# A minibinder against a Treponema HAD family phosphatase

The binder covers a mostly helical surface of a HAD family phosphatase from Treponema. Leucine, isoleucine, methionine and alanine side chains form a hydrophobic band there, next to a short stretch of strand and bordered by charged and polar groups.

Target sequence: MIFIFDMGGVVTTSAAVEKQICNVIGISEEQFFEYCGCGNGNASYGDPGVKLNKYVPNSSDLLTLLSNGTITTNQFWQEFSARSGKSIQSDYWHLLFHPELNGDVVKIVKKLRGKYRVVCGTNTIDSHYMNHIERGDYTLFDQTYASNILGVSKPDPKFWKLILLAENVNPEDAFFTDDNINNCAAASSLKLRVHQFINAADLEAAVSEWL

Starting binder, 70 residues: MKKSKKEKEELEEELEEMREELRMNLRMFQEMAKKGGYDSPAPSPDKKEFNKLLEEFFAAYELKEELKKE

Here is the predicted structure of the unmutated complex.
Amino acid sequence: MIFIFDMGGVVTTSAAVEKQICNVIGISEEQFFEYCGCGNGNASYGDPGVKLNKYVPNSSDLLTLLSNGTITTNQFWQEFSARSGKSIQSDYWHLLFHPELNGDVVKIVKKLRGKYRVVCGTNTIDSHYMNHIERGDYTLFDQTYASNILGVSKPDPKFWKLILLAENVNPEDAFFTDDNINNCAAASSLKLRVHQFINAADLEAAVSEWL
Amino acid sequence: MKKSKKEKEELEEELEEMREELRMNLRMFQEMAKKGGYDSPAPSPDKKEFNKLLEEFFAAYELKEELKKE
């Protein structure tokens, strides 16, 4: 058995910063996503939520390029500045990101690590990856698999295939937990054991046979 | 017969070496990010070499999966 944890909304609070970015630079959320090439004001880089079906990934979408590590954070702000006509001089992705650990989930992670490999499978960007490095958050896991490093993001099936290959486990021996229903559906289609995260008590019940 | 037991064992050994290299590179990315700090002008790490490793890793895995069907 291997345990694969999502980071944002599971091990940490959901700390989306798009609204704060918009406030700092003086634009609407609709404008922000339009300048990113998304055409949808409800999308997020690592968790497009229930509106993912309106958010169509393409090569010009700066959030997808950033999440896959195709562009750097500096390249993101250069292109965003060109599209918006604003001169963005600070990395607001990094400056505004302040997640908090979910202490009850961290306890479950530590208990499982006493007996099994526990890994992180996260959609992230270079700036937020650096925030987690600075905080020491990834030391909770035996290994972290981050979209910006791997070049592929959830819900692309290749994301889980990379983890399963790297960990040398069959899908039926992997437990995956994520708060995003689209990511859960994708992992389930690959025959992983899947839990849609609600809260720590629900997760503890779901993994109780391995505790 | 196209693949011997020895050839399949050699492929498994290559996959295990690639797994260790992959995990080592992921740890190195974390260490380089930590050492370089956020304001580092140089991108860490070399994504071209890592992407090549990922491609080779998938190719070796696909071959292994094809051999299981025999």

The binder lays two helices and their connecting loop across this surface. The structures and outcomes described here all come from computation, and none from measurement. Each round applies one or two changes to the reference, meaning the best design so far, and compares the variant with it.

## 1. K34F

K34, in the binder's first helix, rests against target I133. The complex with the K34F binder is predicted to be about as tight as with the reference, so the starting design stays.

F34 also lies against I133, while binder Y38 loses its contacts with target D91 and H94. The ring probably offers I133 little that the lysine's carbon chain does not already supply.

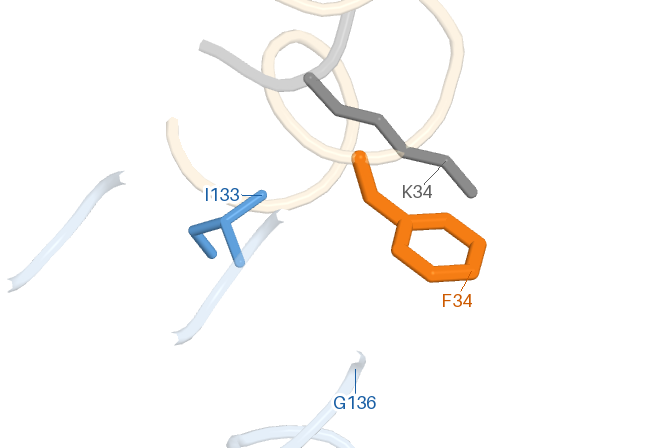
K34F beside target I133 and G136, with the old side chain in gray, the new one in orange and target residues in blue. The close-ups each come from a single predicted structure, whose polar contacts are dashed; the discussion ignores those that don't recur across predictions.

## 2. F29M/Q30K

In the first helix, binder F29 contacts target I149 and binder Q30 contacts target I133. With F29M/Q30K, predicted binding weakens sharply, and the pair is dropped.

The variant has no reliable placement on the target. Losing the ring or bringing a charge near hydrophobic surface could be responsible, but the two effects cannot be separated.

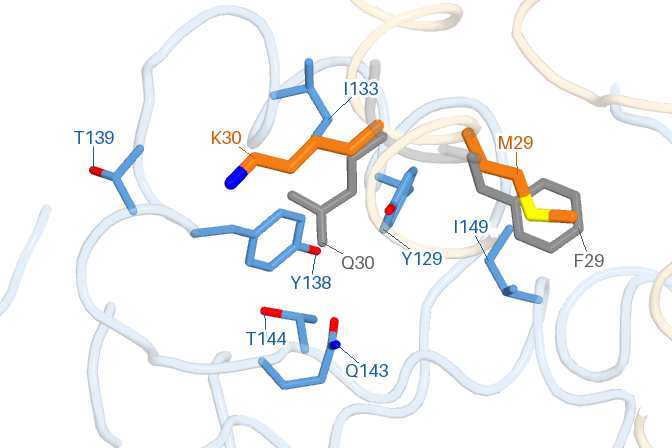
F29M/Q30K with target residues including Y129, I133, Q143 and I149.

## 3. R19K

R19, in the binder's first helix, hydrogen-bonds to target N168 and the backbone of L165, and leans on A166 and N168. Judged against the reference, the R19K variant's modelled hold is looser, so arginine stays.

No dependable bound arrangement emerges. Since lysine keeps the charge, the site probably needs arginine's reach and its broad, hydrogen-bonding guanidinium group.

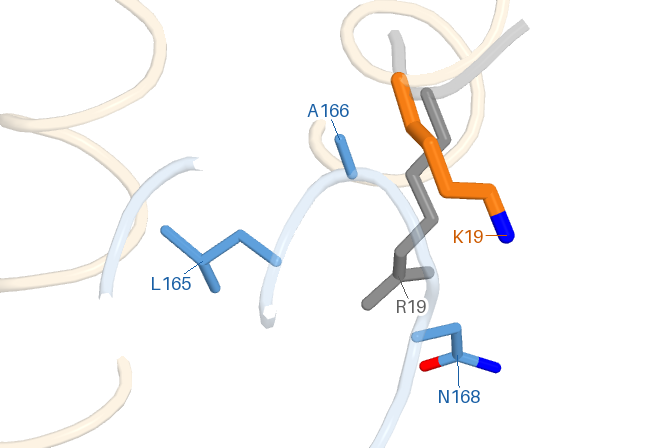
R19K near target L165, A166 and N168.

## 4. F58L

F58, in the binder's second helix, sits among target K158, K161, L162 and L165. The complex bearing F58L is expected to be about as stable as the reference complex, and the change is not kept.

L58 retains the contacts with K158 and L162, and binder E62 gains a salt bridge to target K161. That pairing may offset the smaller hydrophobic footprint.

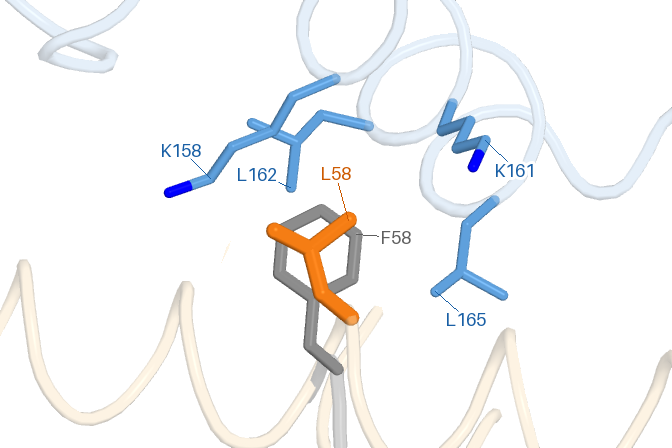
F58L among target K158, K161, L162 and L165.

## 5. R19D/G37I

Binder R19 hydrogen-bonds to target L165 and N168, while G37, in the binder's loop, only grazes target M130. With R19D/G37I, computed binding falls steeply, and neither change is kept.

The variant cannot be placed with confidence. Aspartate cannot donate arginine's hydrogen bonds, and isoleucine may strain a loop shaped around glycine. Either or both could explain the loss.

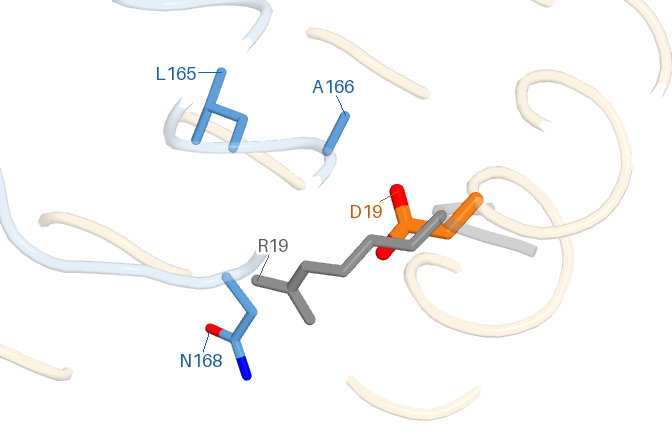
R19D near target L165, A166 and N168, with the variant laid onto the earlier design's pose.

## 6. A33L/Y61V

A33, in the binder's first helix, touches target M130, and Y61, in the second, touches target L165. The A33L/Y61V variant's predicted hold is far looser than that of the reference, which stands.

Its position on the target is uncertain. Leucine may crowd a space suited to alanine, although the valine, which favors helices poorly, may also contribute.

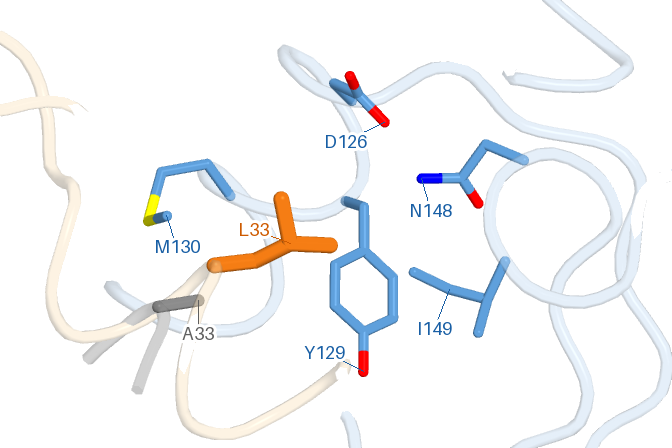
A33L with target D126, Y129, M130, N148 and I149.

## 7. K34A/L54I

Binder K34 lies against target I133, and L54, in the binder's second helix, against target L150. The complex with K34A/L54I is predicted to be much tighter, and this variant becomes the reference.

I54 reaches target L162 as well as L150, while A34 only brushes I133. Elsewhere, binder R23 settles against target A166, binder L26 meets target L150, and binder K47 forms a salt bridge with target D126. Isoleucine's shape may fit better between the leucines, or the shorter residue at 34 may let the helix settle. Neither change is tested alone, so the credit belongs to the pair.

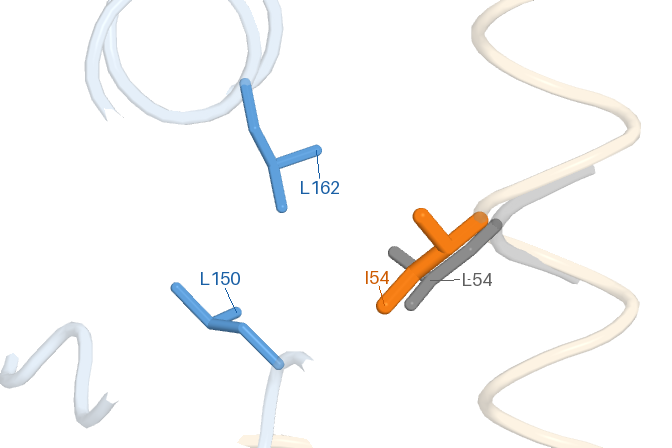
L54I beside target L150 and L162.

## 8. R23N

R23, in the binder's first helix, forms a salt bridge with target E167 and both touches A166 and hydrogen-bonds to its backbone. It also lies close to the like charge of target R117. With R23N, modelled binding weakens, and the change is discarded.

N23 hardly reaches target Y145 and A166. Binder L26, Q30 and A33 lose contacts with target L150, Y129 and M130, respectively. Arginine's favorable contacts apparently outweigh any repulsion from R117.

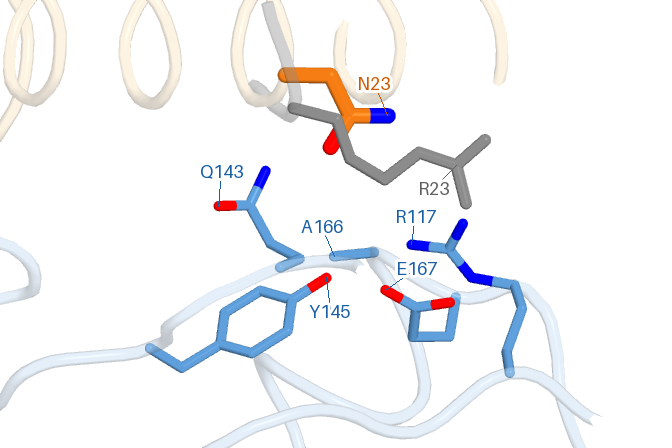
R23N with target R117, Q143, Y145, A166 and E167.

## 9. L22I/R27P

Both positions are in the binder's first helix, where L22 lightly touches target L162 and A166, and R27 skims target Q143. Against the reference, the L22I/R27P variant's computed hold is much looser, so it is set aside.

There is no trustworthy pose to inspect. Proline lacks the backbone NH that a helix needs and is the likelier cause, though its effect is not isolated.

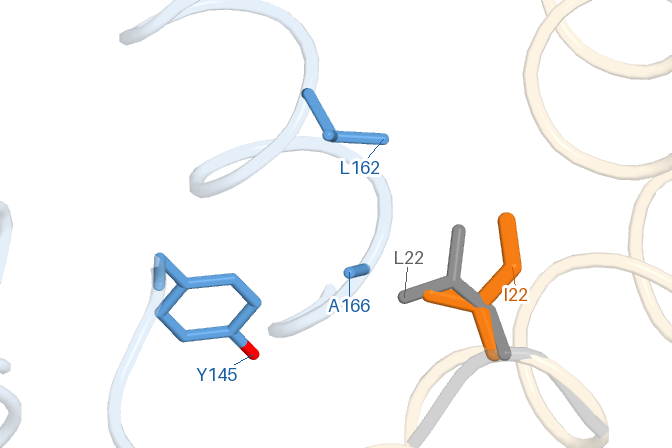
L22I near target Y145, L162 and A166.

## 10. N51H

N51, in the binder's second helix, makes only glancing contact with target I149 and L150. The complex bearing N51H is expected to be tighter, and the variant takes over as the reference.

H51 hydrogen-bonds to the backbone of both target residues and rests against L150. The larger ring seems to span a gap that asparagine leaves, offering polar atoms to the backbone and a flat face to the leucine.

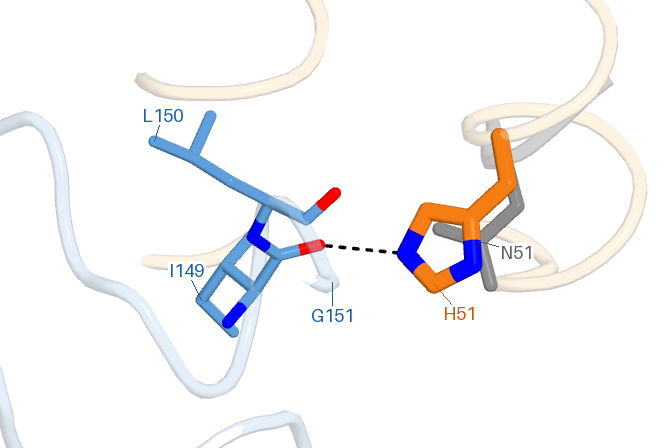
N51H beside target I149, L150 and G151.

## 11. R23N

In the reference that now carries H51, binder R23 touches target A166 and pairs with E167, still close to R117. With R23N, predicted binding weakens here too, and arginine remains.

Binder N23 and Q30 hydrogen-bond to target Q143, and binder H51 gains contact with target G151. However, binder L26 leaves target L150, and the hydrogen bonds from binder Q30 to target Y129 and binder Y38 to target D91 disappear. The new contacts probably cannot replace arginine's reach and charge.

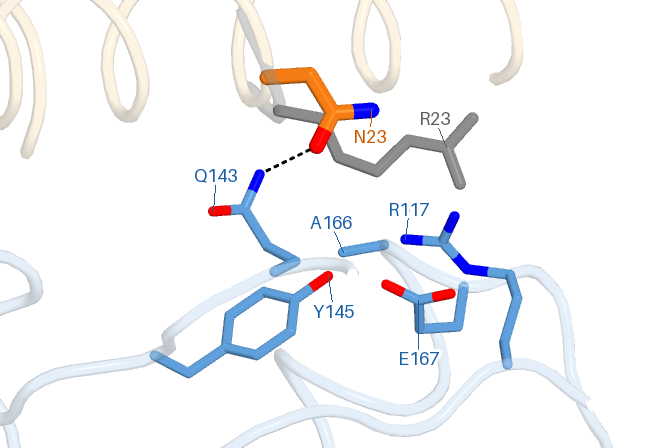
R23N amid target R117, Q143, Y145, A166 and E167.

## 12. F57M

F57, in the binder's second helix, covers target L162, L165 and A166. The F57M variant's modelled hold is neither clearly firmer nor looser, leaving the reference unchanged.

M57 keeps only the L165 contact. Binder R23 loses target A166 and E167, and binder L26 loses target L150, while binder A42 gains target M130. A flexible hydrophobic residue may suffice here, though the contacts do not explain why these losses cost so little.

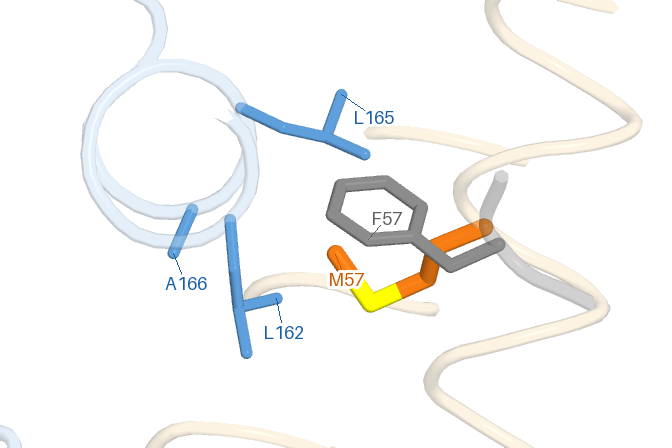
F57M against target L162, L165 and A166.

## 13. K35N

K35, near the end of the binder's first helix, has no consistent contact with the target. The complex with K35N is predicted to be looser than with the reference, so lysine is retained.

N35 has no steady partner either, yet binder L26 parts from target L150 and binder Y38 from target D91. Similar losses are tolerated in other rounds, so the cause is unclear. Asparagine's weaker preference for helices may unsettle the approach to the loop.

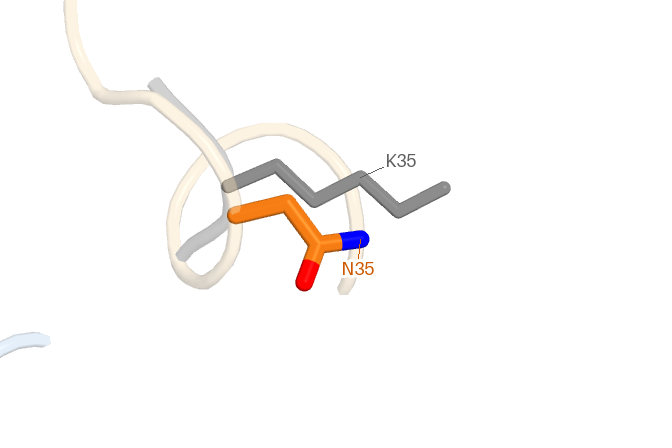
K35N, with no target residue close enough to be drawn.

## 14. Y61D

Y61, in the binder's second helix, leans on target L165. With Y61D, computed binding holds steady, and the reference stays as it is.

D61 still contacts L165, which suggests that this edge position does not need an aromatic ring.

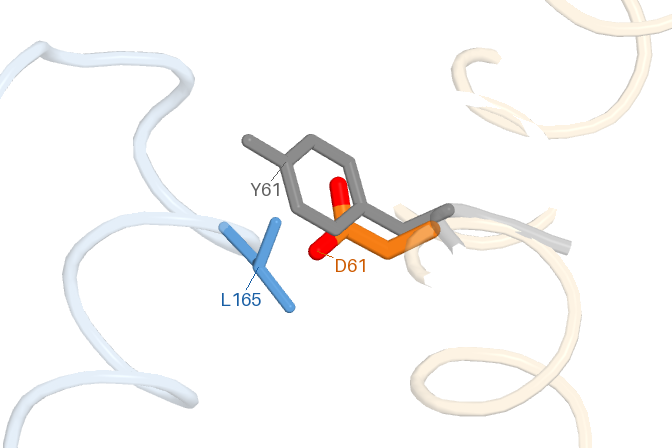
Y61D next to target L165.

## 15. F57M/F58L

Binder F57 and F58 both contact target L162 and L165, with F57 also reaching A166 and F58 reaching K161. Judged against the reference, the F57M/F58L variant's predicted hold is looser, and the pair is not adopted.

M57 touches target L165, and L58 touches target K158 and L162. Binder L15, L22 and H51 gain contacts, while R23, L26 and Q30 lose some. Each change is tolerated alone, F58L on an earlier reference, so one ring may compensate for the absence of the other.

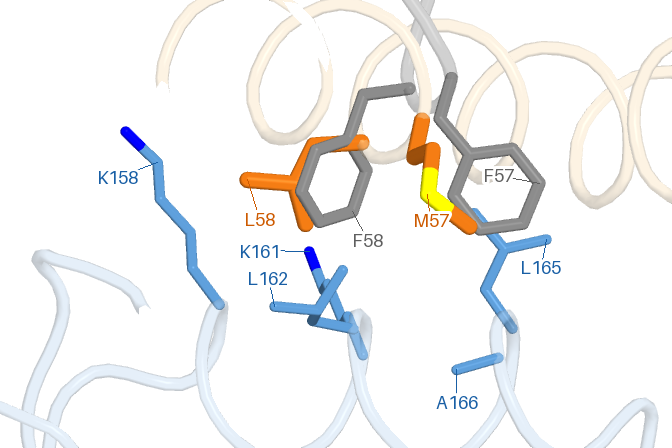
F57M/F58L with target K158, K161, L162, L165 and A166.

## The resulting design

The best design is the round 10 variant, which carries K34A/N51H/L54I. Its interface is confidently modelled, and it is predicted to bind far better than the starting binder.

Final sequence: MKKSKKEKEELEEELEEMREELRMNLRMFQEMAAKGGYDSPAPSPDKKEFHKLIEEFFAAYELKEELKKE

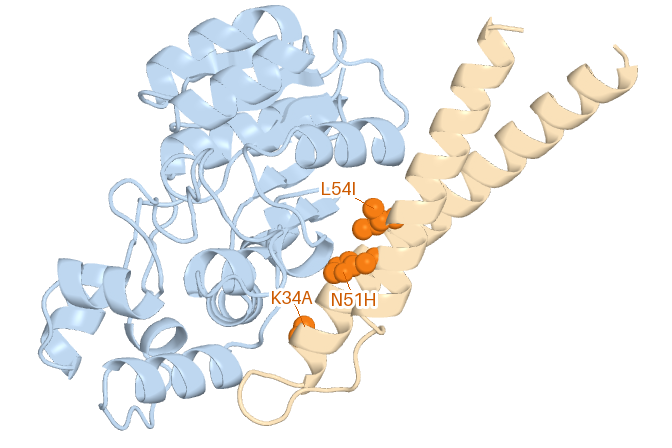
The final complex, with the target in pale blue, the binder in pale orange and side chains that differ from the start as orange spheres.

## What the predictions favor

The predictions favor hydrophobic cover over target I149, L150, L162 and L165, supplied by binder L26, F29, F50, I54, F57 and F58. Isoleucine at 54 does well together with alanine at 34, and keeping a ring at 57 or 58 appears to matter. Position 61 tolerates aspartate.

Around this core, they favor polar side chains long enough to reach their partners: arginine at 19 for the target's L165 backbone, arginine at 23 for target E167, and histidine at 51 for the target's I149 and L150 backbone. Binder Y38 and K47 also engage target D91 and D126, respectively, but are never varied.

They disfavor shortening either arginine, removing both rings at 57 and 58, and placing asparagine at 35. The largest predicted losses come with F29M/Q30K, R19D/G37I, A33L/Y61V and L22I/R27P. Although no single change can be blamed, these pairs suggest avoiding charge against the hydrophobic band, extra bulk at 33 or 37, and proline within a binding helix.